# Side-chain choices for a nanobody against a DUF86 protein

The target is a bacterial DUF86 domain-containing protein. Its site is mostly helical, mixing acidic side chains with hydrophobic patches.

Target sequence: MPRDWRIRRSDIIEACERAMGYVKDVDFTAFQADAMRQDAVVRCIEIIGEAARHMPEDARALFPDVSWEDVVGMRNLLAHEYFGVDLTIVWTTVQEDLPALARSLREK

Starting nanobody: QVQLVESGGGLVRTGGSLRLSCAASGSISSLSIFKWYRQAPGLQREWIATIGSRSKGIYASSVEGRFTGSRENEETVYLYLNNLEPEDTAVYYCEVLDWSSGEAYWGQGTQVTVSS

In silico complex, binder last:
């Protein structure tokens, strides 16, 4: 149903904004020291990847600036080894990639 | 097949500067993240920088303020090494983490030697 992809789009946008909010006014040193915040951000990234995985191909075509394979694979890099999550990757993703993704999904 | 090639190492005096480059040959995703490591003789490999998809970087405290990374394009990153000291002597490695495949690729390294 066409409505289902709009729900997935909204889920992605909301998870991006939540993750960005969790690190607002936080530097990387503070982020490294806060396991609860780390877990919350990682969870948002997992939600983004799962919602993107369920976006149908015709809906994906409406957003040509989004690399859907990369978005779907986003959690693979972050959750490869739960205990060994690379926080520098998580941090750069939230700082650079999530704002761009949310912006692309909001356009049109 | 993705190959990474580091270059730009060499012999430099204390206080000098170098620019290292890391170039991926083959197709990698636009969201791939590059990391820099170094390994000094007799020591374990040390993470020194993570360069995000849009050139934002995070640096180890040992190099912060002296080293700066930048992303030239999807396949190429630079690491600018300034105010080099003998303790910076090491083989410098880059790694790229491809988001779509989940695969990590490593280069063979480039030697940096800083003379007193």
């Amino acid at each position: 149903m066409p409505r289902d992809w709009r729900i997935r789009r909204s889920d992605i946008i909301e998870a991006c904004e939540r993750a960005m909010g969790y690190v607002k006014d936080v530097d990387f040193t503070a982020f490294q020291a806060d396991a609860m915040r780390q877990d919350a951000v990682v969870r948002c990234i997992e939600i983004i990847g799962e919602a993107a995985r369920h976006m149908p191909e015709d809906a994906r075509a409406l957003f040509p600036d989004v690399s859907w394979e990369d978005v779907v694979g986003m959690r693979n890099l972050l959750a490869h080894e739960y205990f060994g999550v690379d926080l520098t990757i998580v941090w750069t993703t939230v700082q650079e990639d999530l704002p761009a993704l949310a912006r692309s999904l909001r356009e049109k | 097949q993705v190959q990474l090639v580091e270059s730009g190492g060499g012999l430099v005096r204390t206080g000098g500067s170098l620019r290292l480059s890391c170039a991926a040959s083959g197709s990698i995703s636009s969201l791939s993240i590059f990391k820099w490591y170094r390994q000094a003789p007799g020591l374990q490999r040390e993470w020194i920088a993570t360069i995000g998809s849009r050139s934002k970087g995070i640096y180890a405290s040992s190099v912060e303020g002296r080293f700066t990374g930048s992303r030239e394009n999807e396949e190429t990153v630079y690491l600018y090494l300034n105010n080099l000291e003998p303790e910076d002597t090491a083989v410098y490695y880059c790694e790229v983490l491809d988001w779509s495949s989940g695969e990590a690729y490593w280069g063979q390294g480039t030697q940096v030697t800083v003379s007193s």

All structures and binding effects here come from computation rather than measurement. Numbering is sequential along each chain, without an antibody scheme.

Initially, the binder's CDR1 loop meets target Asp70, Asp86 and Ile89. CDR2 lies along Thr88, Trp91 and Glu96, while CDR3 covers Met74 and Leu77. Each round changes the current lead, the best binder so far.

## Round 1: serine 30 to arginine, isoleucine 33 to phenylalanine, lysine 35 to glutamate, arginine 54 to lysine

Problem: Is this variant an improvement over the starting design?

Solution: No, it is predicted to be a large step backward, with no reliable pose. Binder Lys35 forms a salt bridge with target Asp86, so glutamate could turn attraction into repulsion, though no replacement is isolated. The starting design stays.

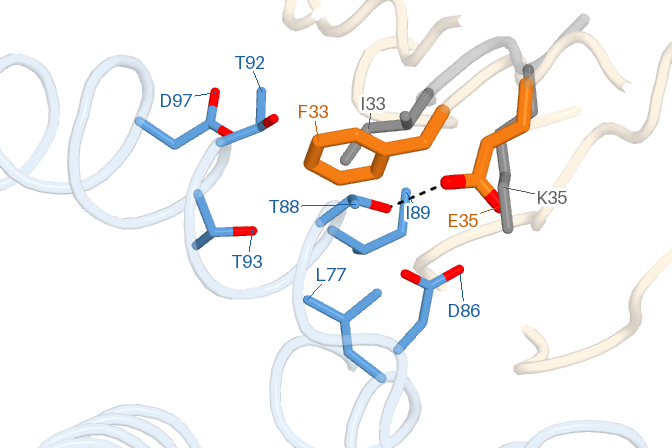
Isoleucine 33 to phenylalanine and lysine 35 to glutamate near target Asp86 and Ile89, with old side chains gray, new ones orange and target residues blue. Here and below, any dashes link polar atoms that lie close in one sampled model; the discussion ignores those that don't recur across predictions.

## Round 2: serine 30 to arginine, isoleucine 58 to valine, tryptophan 99 to phenylalanine

Problem: Is this variant a poorer binder?

Solution: No, it is predicted to bind better and becomes the lead. In CDR1, Arg30 rests against target Ser67 and hydrogen-bonds through its backbone to Asp70, both of which serine only grazed. The smaller Val58 keeps target Phe28 and Trp91, and Phe99 keeps Asp70, Met74 and Leu77. Credit cannot be divided among them.

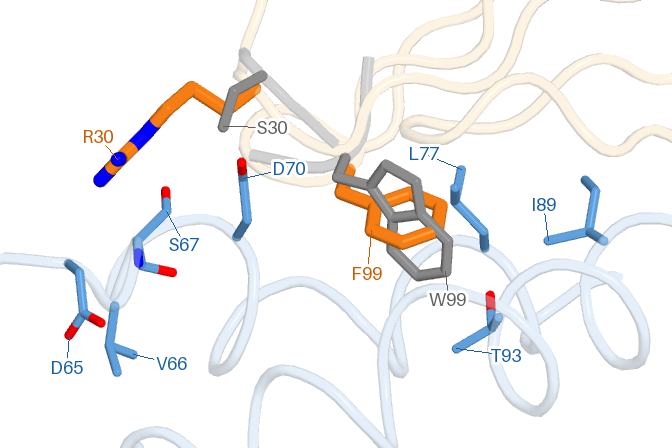
Tryptophan 99 to phenylalanine and serine 30 to arginine near target Ser67, Asp70 and Leu77.

## Round 3: isoleucine 33 to tyrosine

Problem: Would this replacement be a step backward?

Solution: Yes, predicted binding worsens, and the lead stands. This CDR1 position keeps its contact with target Ile89 but loses Thr92. A bulky ring may fit poorly here.

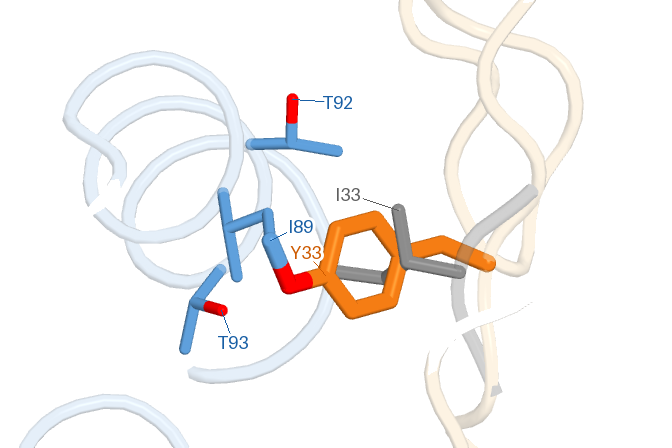
Isoleucine 33 to tyrosine beside target Ile89, Thr92 and Thr93.

## Round 4: arginine 54 to tyrosine

Problem: Does this replacement weaken the interaction?

Solution: No, the modelled interaction tightens, and tyrosine is kept. In CDR2, Arg54 sits close to the target's positively charged Arg103. Tyrosine preserves the backbone hydrogen bond to target Glu96 and adds contact with Ala100. Relief of charge repulsion is a likely reason for the gain.

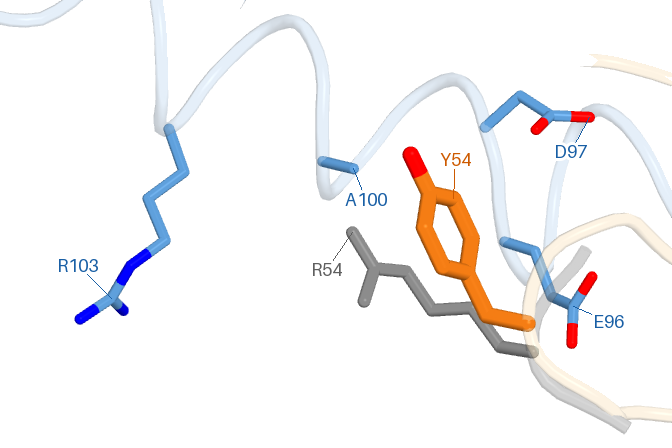
Arginine 54 to tyrosine near target Glu96, Ala100 and Arg103.

## Round 5: arginine 30 to phenylalanine

Problem: How does this replacement look for binding?

Solution: Poor; predicted binding deteriorates, so arginine stays. Phenylalanine loses both the contact with target Ser67 and the backbone hydrogen bond to Asp70. A flexible, positive side chain probably suits this acidic neighbourhood better.

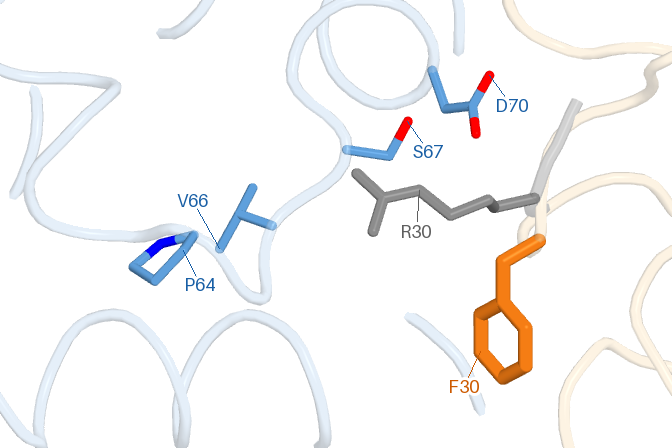
Arginine 30 to phenylalanine near target Ser67 and Asp70.

## Round 6: tyrosine 54 to histidine, valine 58 to methionine, glycine 102 to serine

Problem: Do these replacements hurt binding?

Solution: Yes, they are predicted to hurt it badly and are discarded. His54 loses target Ala100, and binder Ser55 loses its backbone hydrogen bond to Glu96. Met58 touches the same residues as valine, and Ser102 remains marginal. These modest shifts do not fully explain the drop.

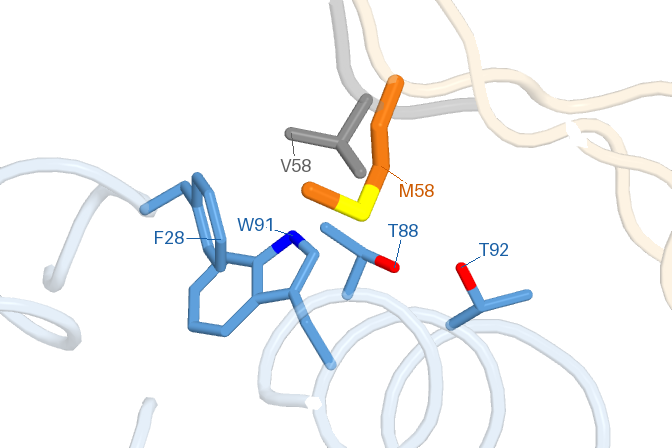
Valine 58 to methionine among target Phe28, Thr88 and Trp91.

## Round 7: glycine 102 to leucine

Problem: Is this variant an improvement over the current lead?

Solution: No, it is a predicted step backward, so glycine remains. Leucine settles against target Asn76, which glycine only brushed. That added contact does not explain the loss; CDR3 may need glycine's backbone freedom.

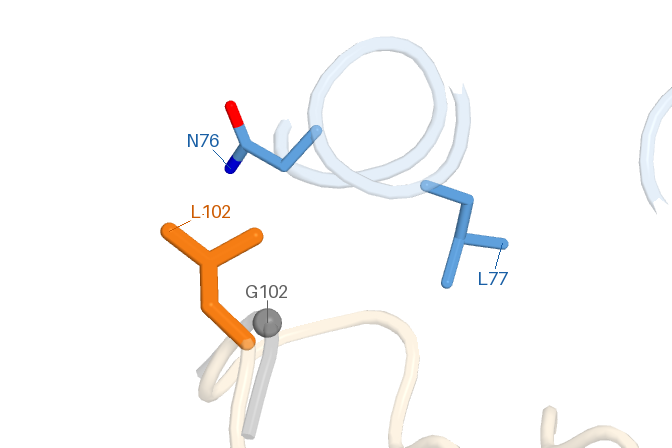
Glycine 102 to leucine beside target Asn76 and Leu77.

## Round 8: isoleucine 33 to valine

Problem: Is this variant a poorer binder than the current lead?

Solution: No, it is expected to bind better and takes over. Valine still meets target Ile89, and binder Lys56 gains contact with Gln95. Given tyrosine's earlier result, a compact hydrophobic group may let the loops seat more comfortably.

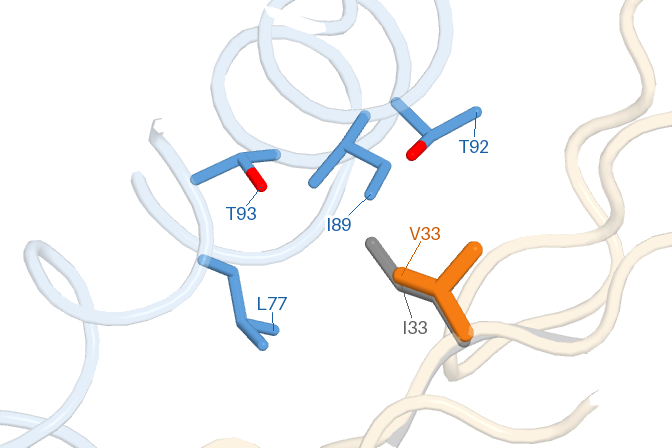
Isoleucine 33 to valine near target Leu77, Ile89 and Thr92.

## Round 9: phenylalanine 99 to leucine

Problem: Would this replacement be a step backward?

Solution: Yes, computed binding worsens, and phenylalanine stays. In CDR3, leucine keeps target Met74 and Leu77 and gains Gly73 and a backbone hydrogen bond to Asn76, but loses Asp97. Binder Arg30 also leaves target Ser67, and Leu31 loses its backbone bond to Asp70. The ring may help position neighbouring CDR1.

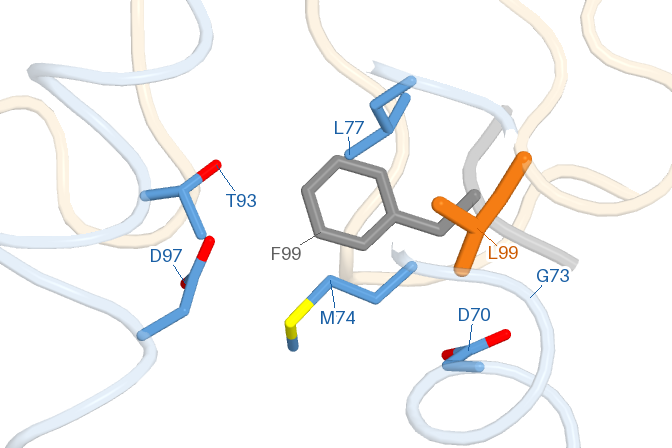
Phenylalanine 99 to leucine near target Asp70, Met74, Leu77 and Asp97.

## Round 10: serine 29 to tyrosine, glycine 52 to aspartate, serine 53 to leucine, serine 100 to asparagine

Problem: Do these replacements weaken the interaction?

Solution: Yes, the predicted interaction weakens greatly, leaving no trustworthy pose, and the lead holds. The hydroxyls of binder Ser29 and Ser53, which bond to target Asp70 and Asp97 respectively, are removed. Asp52 would also bring negative charge near target Glu96. Any of these could contribute.

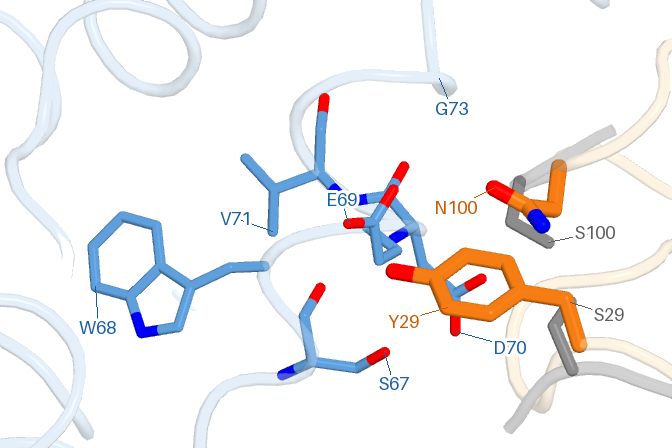
Serine 100 to asparagine and serine 29 to tyrosine, laid onto the earlier design's pose near target Glu69 and Asp70.

## Round 11: threonine 50 to glutamine, glycine 52 to histidine, tyrosine 54 to valine

Problem: How do these CDR2 replacements look for binding?

Solution: Very poor; predicted binding deteriorates sharply, without a dependable pose, and none is kept. Glutamine may disrupt binder Thr50's hydrogen bond to target Thr88, while histidine may crowd target Thr92 and Glu96. Their effects cannot be separated.

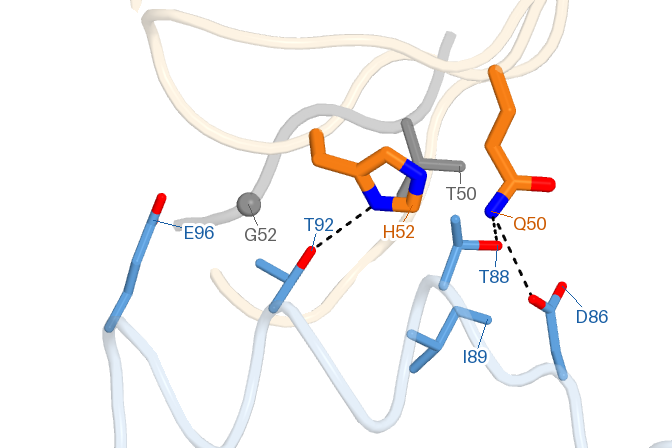
Threonine 50 to glutamine and glycine 52 to histidine near target Thr88, Thr92 and Glu96.

## Round 12: lysine 56 to leucine

Problem: Does this replacement hurt binding?

Solution: No, it is predicted to help and joins the lead. Leucine keeps lysine's contacts with target Gln95 and Glu96, including the backbone hydrogen bond, and adds Thr92. Covering the helix surface seems more useful at this CDR2 position than carrying a charge.

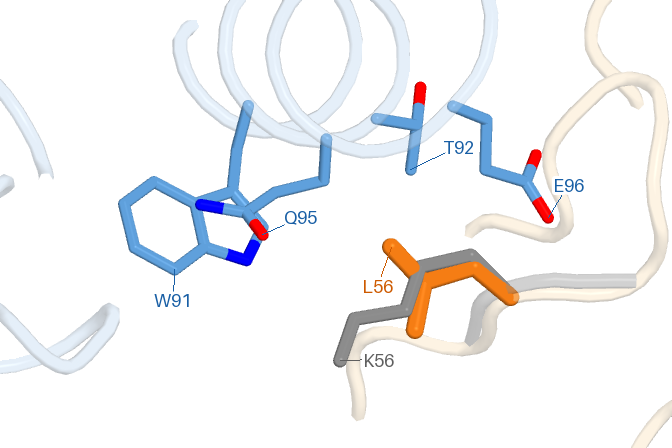
Lysine 56 to leucine beside target Thr92, Gln95 and Glu96.

## Round 13: serine 29 to glycine, serine 55 to glycine, glycine 57 to valine, serine 100 to alanine

Problem: Is this variant an improvement over the current lead?

Solution: Yes, a predicted improvement, and all four carry forward. Gly29 gives up a hydrogen bond to target Asp70, while Ala100 gains a backbone bond to that residue. Gly55 keeps its backbone bond to target Glu96, and Val57 makes no lasting contact. Loop shape may matter, but no single replacement can be credited.

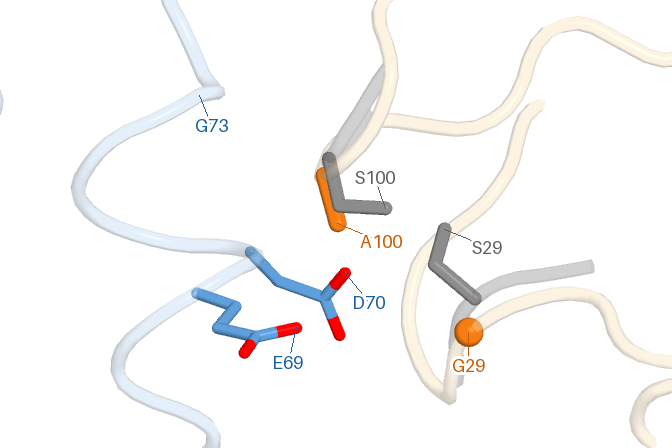
Serine 100 to alanine and serine 29 to glycine near target Glu69, Asp70 and Gly73.

## Round 14: leucine 31 to phenylalanine, tyrosine 54 to isoleucine, leucine 56 to histidine, phenylalanine 99 to tyrosine

Problem: Is this variant a poorer binder than the current lead?

Solution: Yes, a far poorer one in the prediction, so it is dropped. Phe31 reaches target Met74 and Asp97, and Tyr99 adds hydrogen bonds to Asn76, Thr93 and Asp97. However, Ile54 loses target Asp97 and Ala100, and His56 loses Thr92 and Gln95. New hydrogen bonds need not compensate for lost packing.

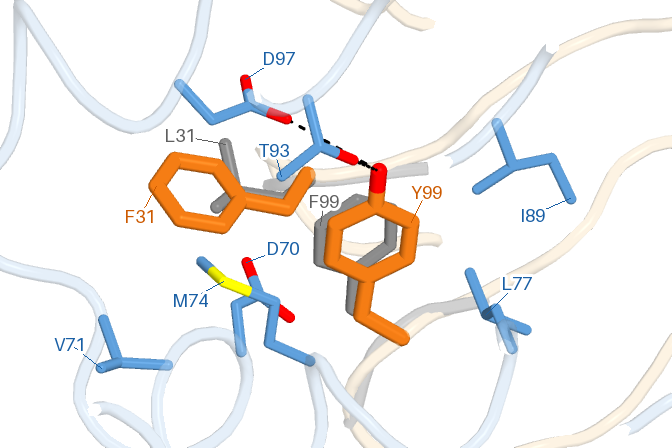
Phenylalanine 99 to tyrosine and leucine 31 to phenylalanine near target Met74, Thr93 and Asp97.

## Round 15: threonine 50 to glycine, glycine 52 to aspartate, aspartate 98 to asparagine, glycine 102 to asparagine

Problem: Would these replacements be a step backward?

Solution: Yes, predicted binding worsens greatly, with no credible pose, and the lead is unchanged. Asn98 removes a negative charge near target Asp70, but Asp52 introduces one near Glu96, and Gly50 lacks the hydroxyl that bonds to Thr88. The cause remains unresolved.

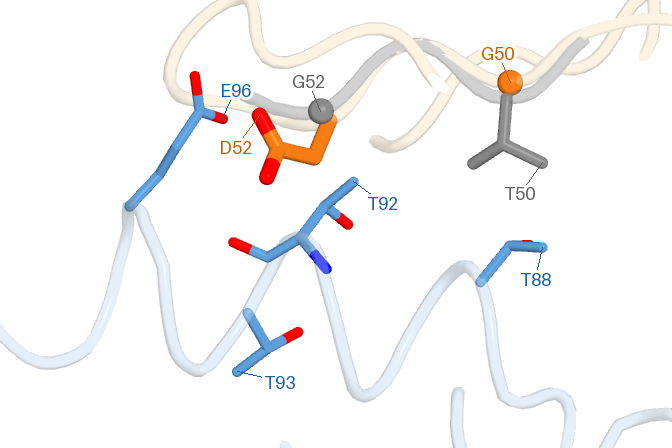
Glycine 52 to aspartate and threonine 50 to glycine, laid onto the earlier design's pose near target Thr88, Thr92 and Glu96.

## Round 16: alanine 100 to arginine

Problem: Does this replacement weaken the interaction?

Solution: No, the modelled interaction is essentially unaffected, and alanine stays. In CDR3, arginine still touches target Glu69 and Asp70, but forms no salt bridge and loses the backbone hydrogen bond to Asp70. Nearby opposite charges do not guarantee a gain.

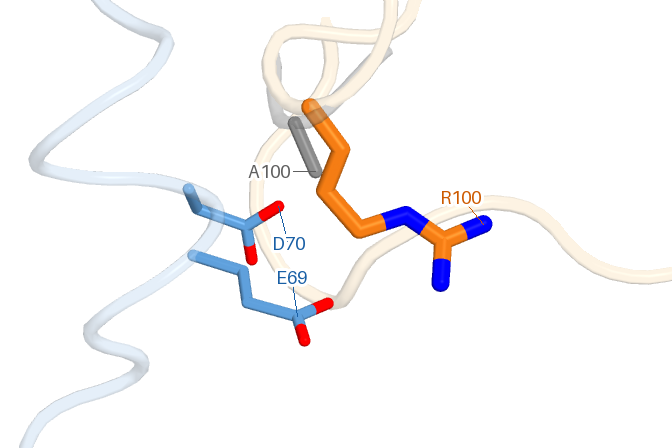
Alanine 100 to arginine beside target Glu69 and Asp70.

## Round 17: glycine 52 to leucine, leucine 97 to methionine, alanine 100 to histidine

Problem: How do these replacements look for binding?

Solution: Very poor; predicted binding falls steeply, no convincing pose emerges, and the lead remains. Methionine may disturb binder Leu97's fit against target Leu77, His80 and Ile89. Every variant replacing binder Gly52 has lost its pose, which suggests crowding, though that position is never changed alone.

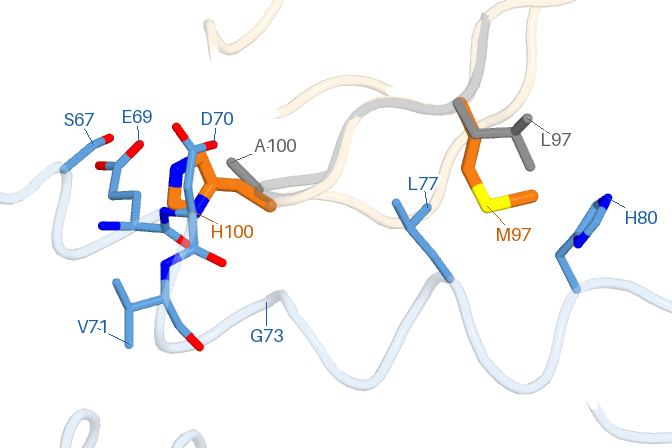
Alanine 100 to histidine and leucine 97 to methionine, laid onto the earlier design's pose near target Asp70, Leu77 and His80.

## Round 18: tyrosine 54 to alanine

Problem: Does this replacement hurt binding?

Solution: No, predicted binding is essentially unchanged, and tyrosine is retained. Alanine loses target Asp97 and Ala100 but keeps the backbone hydrogen bond to Glu96. The ring appears dispensable, suggesting that round 4's gain comes mainly from removing arginine.

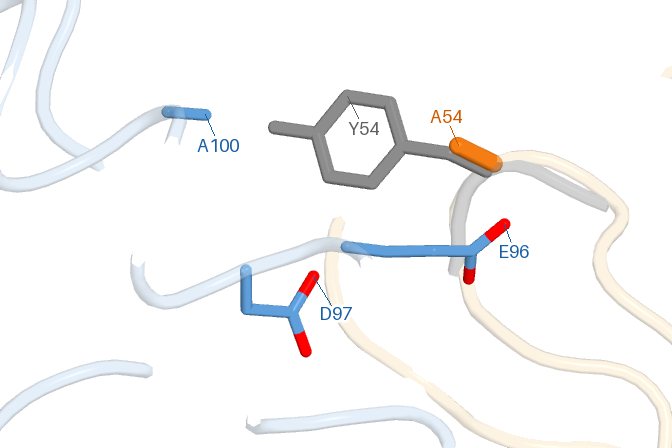
Tyrosine 54 to alanine near target Glu96, Asp97 and Ala100.

## The resulting design

The best design comes from round 13 and includes the replacements from rounds 2, 4, 8 and 12. It is predicted to bind far better than the start, with a confidently modelled interface.

Final sequence: QVQLVESGGGLVRTGGSLRLSCAASGSIGRLSVFKWYRQAPGLQREWIATIGSYGLVVYASSVEGRFTGSRENEETVYLYLNNLEPEDTAVYYCEVLDFASGEAYWGQGTQVTVSS

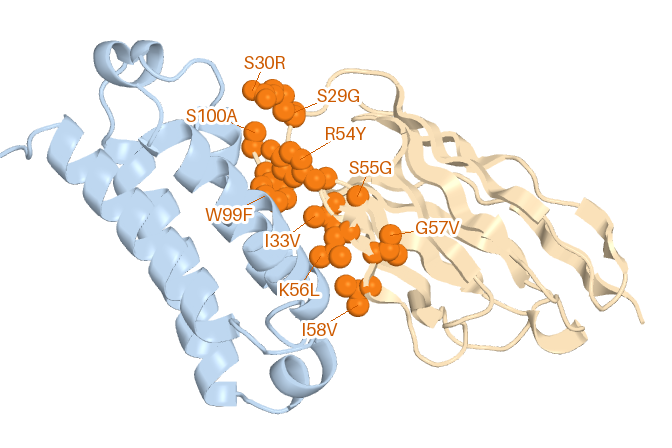
The final complex, with the target pale blue, the binder pale orange and side chains differing from the start as orange spheres.

## What this target wants

In CDR1, the predictions favor arginine at binder position 30 near target Ser67 and Asp70, and a compact valine at 33 against Ile89. Binder Lys35 forms salt bridges with target Glu81 and Asp86 and looks worth preserving.

In CDR2, binder positions 53 to 56 hold target Glu96 through backbone hydrogen bonds. The predictions favor an uncharged residue at 54, either tyrosine or alanine, and leucine at 56. Binder Thr50 and Ser53 supply hydroxyls to target Thr88 and Asp97, while Val58 covers Phe28.

In CDR3, binder Leu97 and Phe99 cover the hydrophobic patch around target Leu77, with phenylalanine favored over leucine at 99. Position 100 accepts alanine or arginine.

The predictions argue against phenylalanine at binder position 30, tyrosine at 33, arginine at 54 and leucine at 102. Evidence from combined replacements also suggests, less firmly, avoiding a negative charge at 35 and any side chain in place of Gly52.